# Fitting a nanobody to ribosomal protein bS6

How does a binder grip a protein surface where oily side chains lie among charged ones? On the bacterial small ribosomal subunit protein bS6, the site is a set of strands and adjoining loops that mix methionines and aromatic rings with lysines, arginines and glutamates.

Target: MKMRKYEMMVIFRPELSDEELDAQENLLKESVESKGGKWIETVKWGKRKFAYPIMKLTEGYYYIYYFYLPGSEVLNLKNEIKLNDKILRFMIVRKEEKRSVQ

Starting nanobody: QVQLQESGGGLVQAGDSLRLSCTTSGSINDDYFMGWFRQAPGEEREFGASINDGGDTNYADSVKGRFTISRDNAKNTVYLQMNSLKAEDTAVYYCAALDVTYGPPLRLTYYWGQGTQVTVSS

All structures and outcomes here are computed, so changes in binding are predictions rather than measurements. Each mutant is made from, and compared with, the best design so far. Replaced residues belong to the binder, and the partners they touch belong to the target. Numbering runs sequentially along each chain, without an antibody scheme.

## 1. L108->A

Problem: In the binder's CDR3 loop, L108 rests against the target's M9 and M91. What does L108->A do?

Solution: The modelled interface improves, and the replacement is kept. Alanine only grazes the methionines, but binder L106 gains contact with R89 and F90. The smaller side chain may let the loop settle.

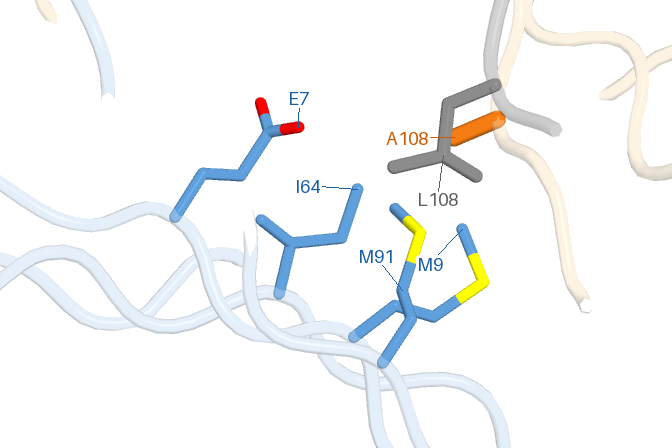
L108->A near target M9 and M91, with the old side chain gray, the new one orange and target residues blue. Each close-up shows one of several predicted models, with close polar atoms joined by dashes; the text goes by what most predictions agree on, which may be fewer bonds.

## 2. Y110->I

Problem: Y110 in CDR3 hydrogen-bonds to E7 and Y66 and touches I64. How does Y110->I fare?

Solution: This mutant is expected to be a weaker binder. Isoleucine still meets I64 but cannot form those hydrogen bonds, a possible cost in this design.

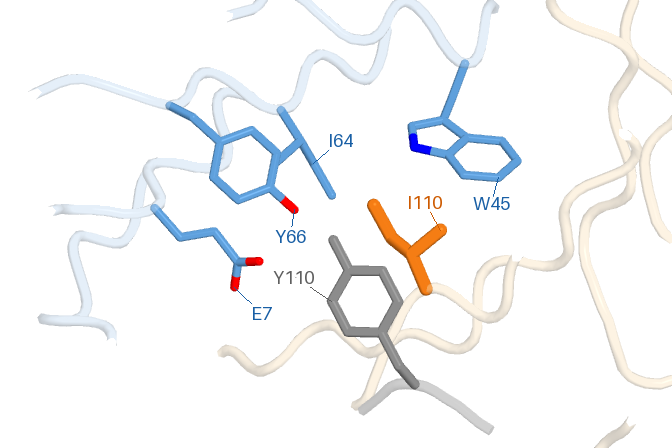
Y110->I near target E7, I64 and Y66.

## 3. L106->I

Problem: L106 in CDR3 nestles among M9, I11, R89, F90 and M91. Does the isomer swap L106->I matter?

Solution: The modelled interface deteriorates. Isoleucine loses I11 while keeping the other partners, suggesting that branching nearer the backbone fits this patch less well.

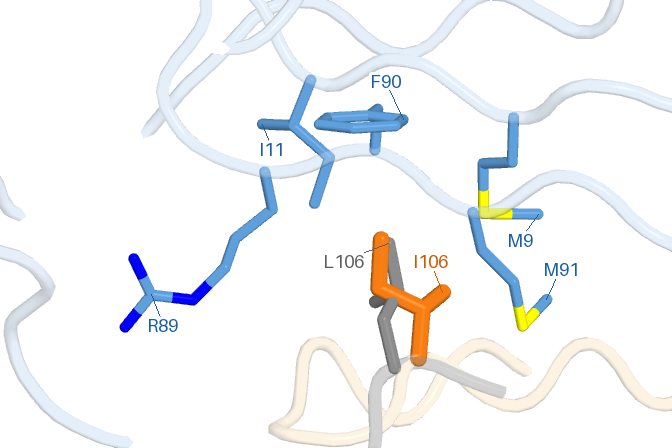
L106->I near target M9, I11 and M91.

## 4. L98->P

Problem: L98, early in CDR3, leans against W45. What follows from L98->P?

Solution: A much weaker binder is predicted, with no reliable placement on the target. Proline restricts the backbone and lacks an amide hydrogen, so it may distort the loop's base.

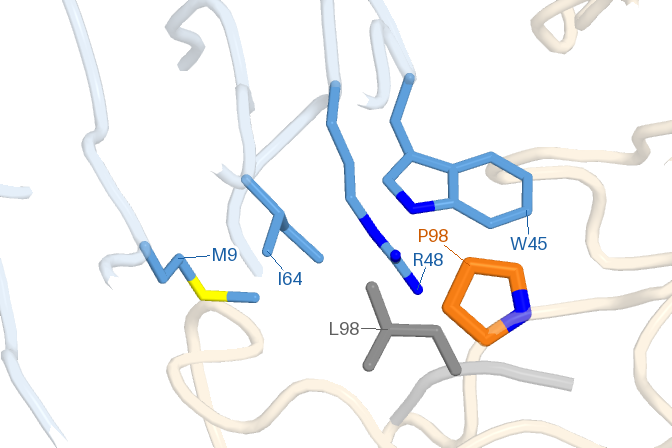
L98->P near target M9 and W45.

## 5. D53->E

Problem: D53 in CDR2 brushes K47 and R48. What happens when D53->E lengthens the acid?

Solution: Predicted binding is essentially unchanged, and aspartate stays. Glutamate finds no lasting partner despite the positive charges nearby.

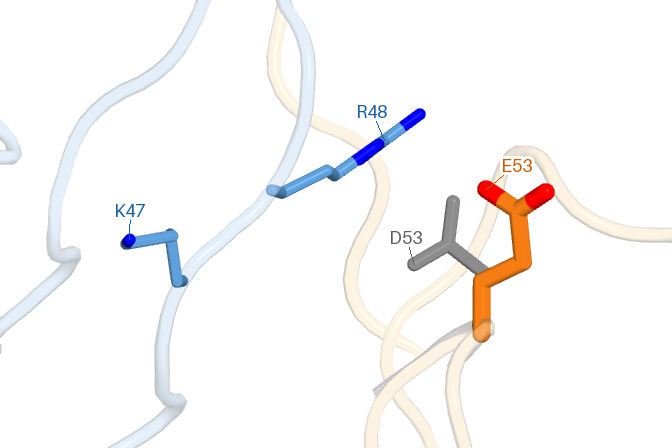
D53->E near target K47 and R48.

## 6. Y110->H

Problem: Y110 still bonds to E7 and Y66 and touches I64. How does the smaller ring of Y110->H compare?

Solution: The modelled interface deteriorates sharply. Histidine meets W45 and I64 but makes neither hydrogen bond, perhaps leaving a polar ring unsatisfied among nonpolar neighbours.

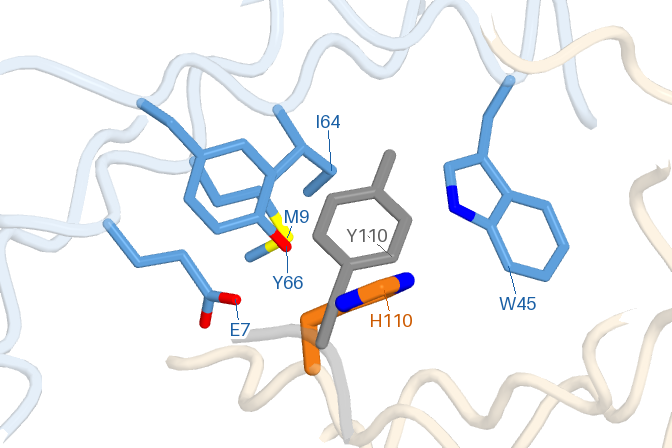
Y110->H near target W45, I64 and Y66, with the old binder laid onto the new pose.

## 7. Y102->L

Problem: Y102 in CDR3 lies against the target loop at F50, A51 and Y52. What does Y102->L bring?

Solution: The mutant is expected to be a stronger binder and becomes the best design so far. Leucine touches F50, Y52 and I54, and its backbone hydrogen-bonds to R89. It probably fits this hydrophobic corner more snugly.

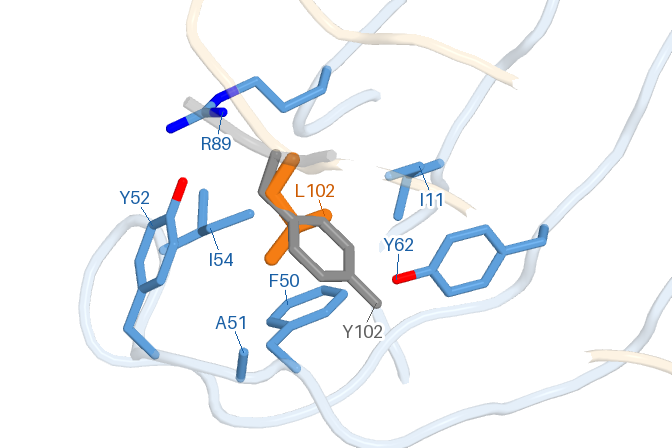
Y102->L near target F50, Y52, I54 and R89.

## 8. N29->D

Problem: N29 in CDR1 has no regular partner. Does the charge added by N29->D register?

Solution: The modelled interface is about as good as before, and asparagine stays. Aspartate also lacks a partner, although binder F33 picks up G46.

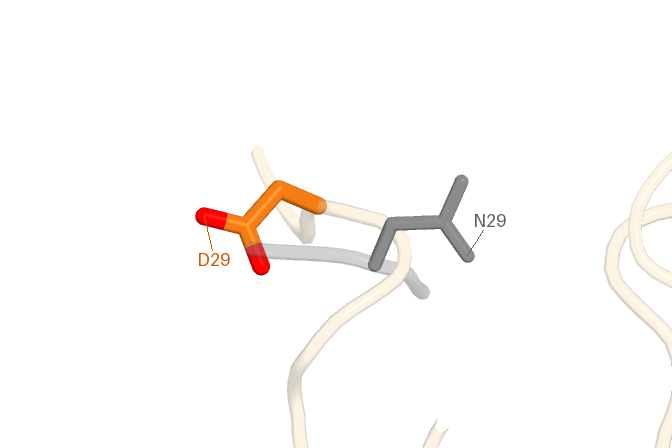
N29->D, with no target residue close enough to draw.

## 9. F33->Y + D53->S

Problem: F33 in CDR1 sits against W45, R48 and Y62, while D53 grazes R48. What comes of F33->Y + D53->S?

Solution: Predicted binding falls steeply. Tyrosine adds contacts with G46 and K47 and hydrogen bonds to the backbone of G46 and R48, while serine loses touch. These contacts do not explain the drop, and neither replacement can be singled out.

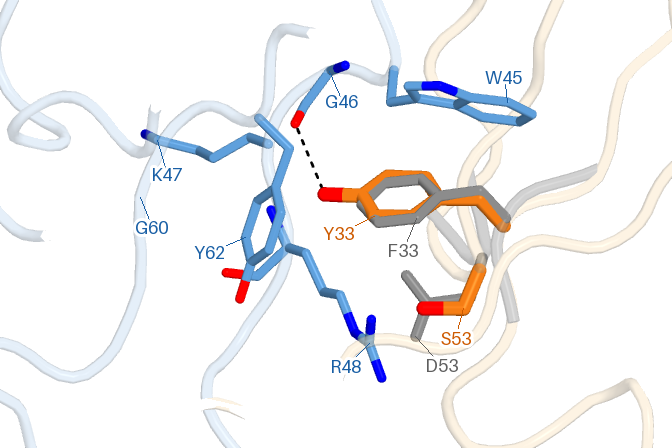
F33->Y + D53->S near target W45, G46, R48 and Y62.

## 10. A108->P

Problem: A108 lightly touches M9, I64 and M91. How does the loop respond to A108->P?

Solution: The modelled interface deteriorates greatly. Proline meets M9, but binder V100 loses that residue, and binder L106 loses F90 and M91. The rigid backbone probably displaces its neighbours.

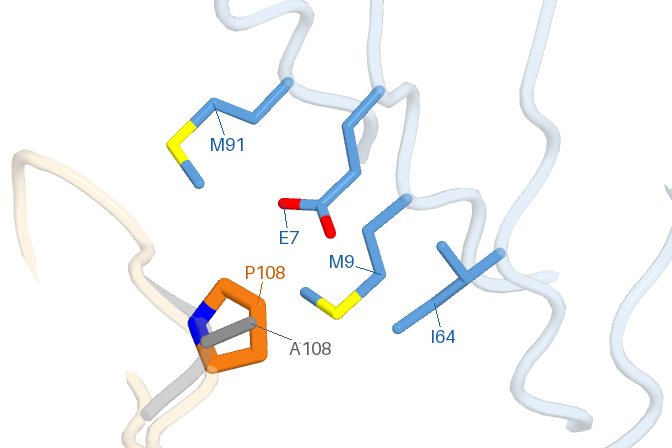
A108->P near target M9, I64 and M91.

## 11. L102->Y + L106->P

Problem: L102 contacts F50, Y52, I54 and R89, and L106 covers the patch around I11 and M91. What does L102->Y + L106->P do?

Solution: A far weaker binder is expected, in a shifted pose. Tyrosine has no stable partner, and proline only skims M91. Tyrosine was accommodated here earlier, so proline is a suspect, though it is not tested alone.

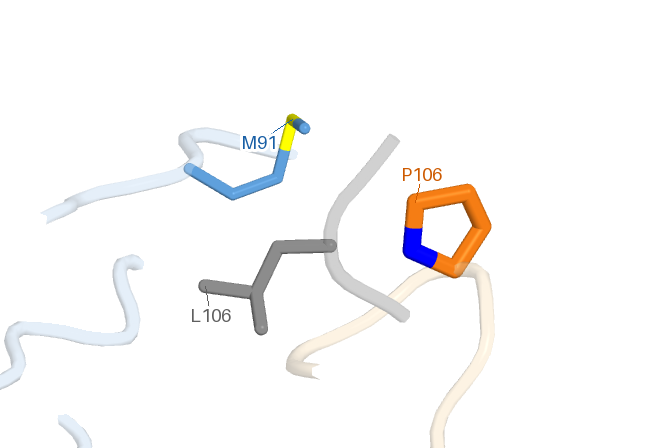
L106->P near target M91, with the old binder laid onto the new pose.

## 12. N52->W

Problem: N52 in CDR2 hydrogen-bonds to the backbone of K47. What is the effect of N52->W?

Solution: The modelled interface deteriorates markedly. Tryptophan keeps a bond to that backbone and lies against K47 and R48. The contacts give no clear cause, though its bulk may crowd this edge.

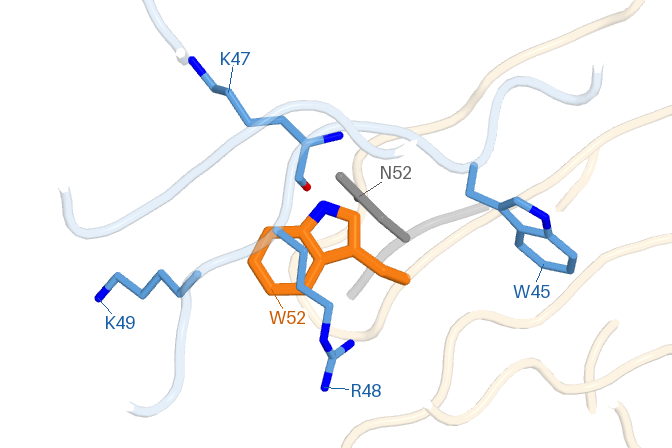
N52->W near target K47 and R48.

## 13. V100->W

Problem: V100 in CDR3 touches M9 and Y62. How does V100->W compare?

Solution: The prediction is a weaker binder. Tryptophan keeps both partners and adds Y63 and I64, but fitting so large a ring may strain the loop.

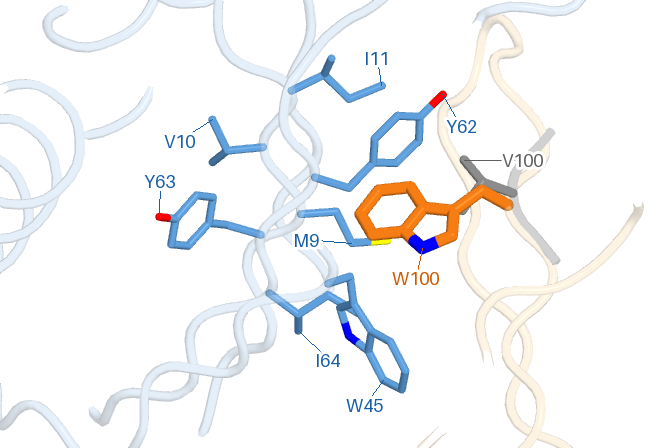
V100->W near target M9, Y62, Y63 and I64.

## 14. G103->Q

Problem: G103 in CDR3 hydrogen-bonds to Y52 through its backbone. What changes with G103->Q?

Solution: The modelled interface deteriorates. Glutamine keeps the bond and leans on Y52, but binder L106 loses I11. Glycine's flexibility may help position that leucine.

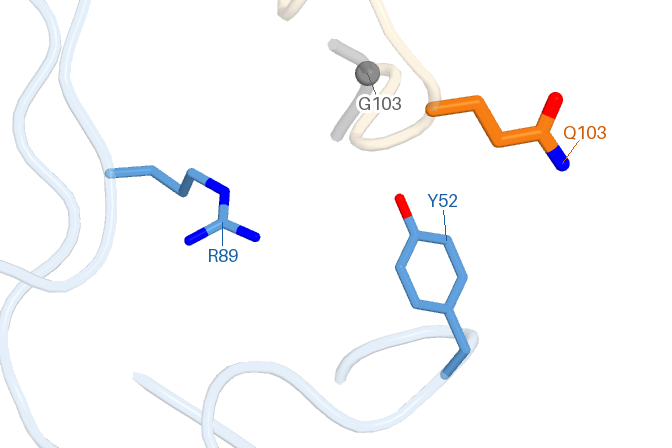
G103->Q near target Y52 and R89.

## 15. F33->Y + L102->I

Problem: F33 meets W45, R48 and Y62, while L102 meets F50, Y52, I54 and R89. How does F33->Y + L102->I fare?

Solution: Predicted binding drops heavily, and the pose is too uncertain to read. Both mutants carrying F33->Y do poorly, which casts suspicion on the hydroxyl without isolating it.

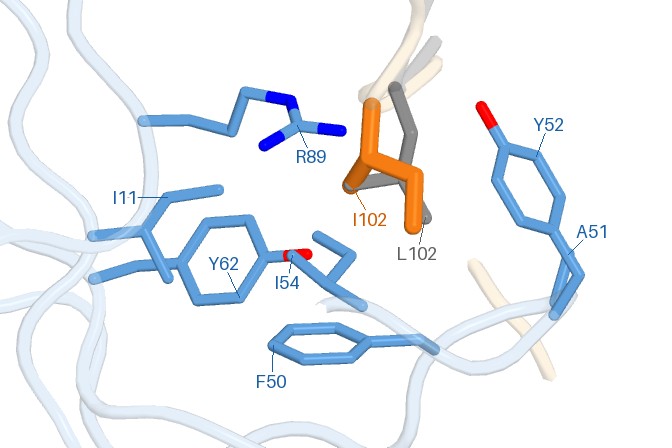
L102->I near target F50, Y52 and I54.

## 16. L102->R

Problem: L102 lies by F50, Y52 and I54, with a backbone bond to R89. What happens with L102->R?

Solution: The mutant is expected to be a much weaker binder. Arginine touches R48, F50 and A51 and bonds backbone to backbone with A51. Losing I54 and placing a positive charge beside R48 probably outweigh that bond.

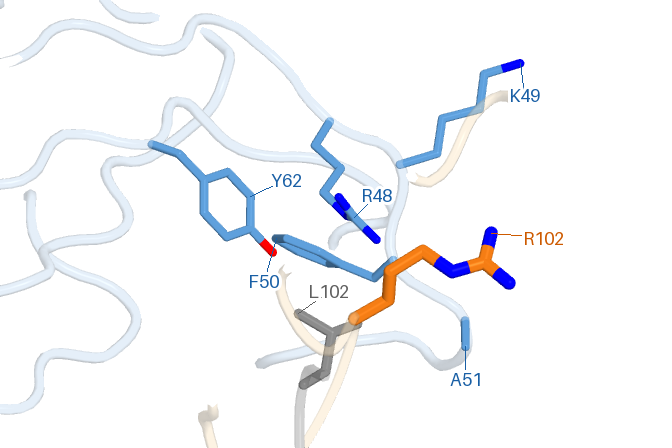
L102->R near target R48, F50 and A51, with the old binder laid onto the new pose.

## 17. N52->R + Y110->R

Problem: N52 bonds to the K47 backbone, and Y110 engages E7, I64 and Y66. What results from N52->R + Y110->R?

Solution: The modelled interface deteriorates severely, leaving no trustworthy pose. Repulsion from the target's K47 and R48 is plausible, but the two effects cannot be separated.

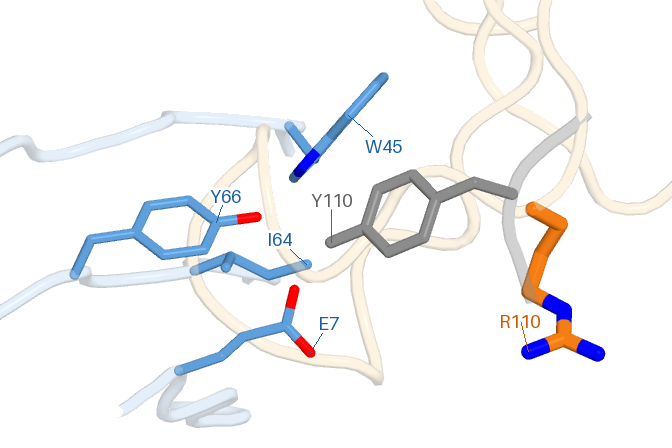
Y110->R near target E7, I64 and Y66, with the mutant laid onto the earlier design's pose.

## 18. I28->T + Y110->I

Problem: I28 in CDR1 has no consistent partner, while Y110 bonds to E7 and Y66 and touches I64. What does I28->T + Y110->I do?

Solution: A stronger binder is predicted, and both replacements are kept. Threonine stays clear of the target, and isoleucine only brushes E7, I64 and Y66. Elsewhere, binder F33 gains G46, binder D53 settles against R48, and binder L98 reaches M9. Y110->I alone was unfavorable in mutant 2, so its effect apparently depends on context, perhaps on I28->T or the intervening Y102->L.

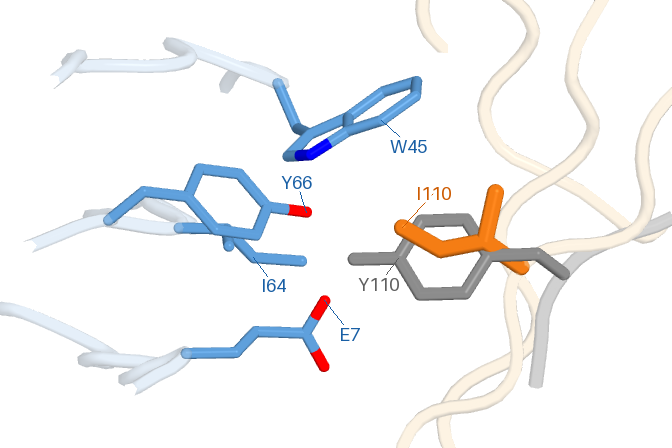
Y110->I near target E7, I64 and Y66.

## What this target wants

The best design overall is mutant 18, carrying I28->T + Y102->L + L108->A + Y110->I. Its modelled interface is confidently placed, and it is expected to be a far stronger binder than the starting nanobody.

Final nanobody: QVQLQESGGGLVQAGDSLRLSCTTSGSTNDDYFMGWFRQAPGEEREFGASINDGGDTNYADSVKGRFTISRDNAKNTVYLQMNSLKAEDTAVYYCAALDVTLGPPLRATIYWGQGTQVTVSS

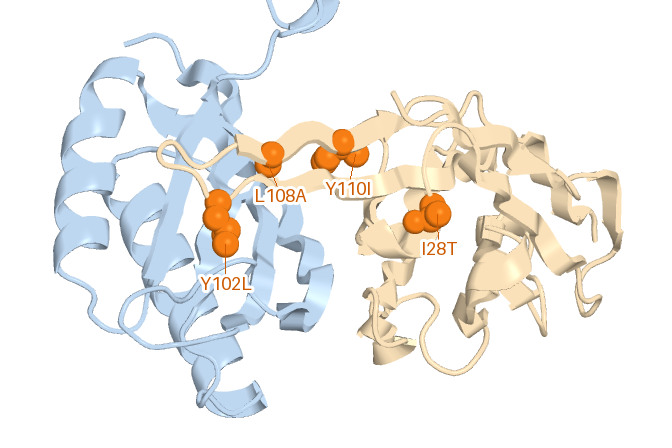
The final complex, with the target pale blue, the binder pale orange and side chains that differ from the start as orange spheres.

The predictions favor modestly sized nonpolar side chains in CDR3. Binder L98 and V100 cover the target's M9 and reach W45 and Y62, respectively. Binder L102 suits the loop at target F50, Y52 and I54, while binder L106 spans target M9, I11 and M91. Flexible glycine at binder position 103 and small alanine at 108 appear to help that leucine settle. The hydrogen bonds of binder Y110 are dispensable in the final combination.

Binder F33, F37 and F47 provide aromatic cover around target V43 and W45, although the two framework positions are untested. Polar contacts complete the interface: binder S50 and N52 bond to the target's backbone, and binder E44 and D53 form salt bridges with target K5 and R48.

The predictions argue against proline at binder positions 98 and 108, tryptophan at 52 and 100, histidine at 110, and positive charge near target R48. Tyrosine at binder position 33 and proline at 106 are suspect only from paired replacements. Overall, they favor a loop that fits as a whole over side chains that simply touch more of the target.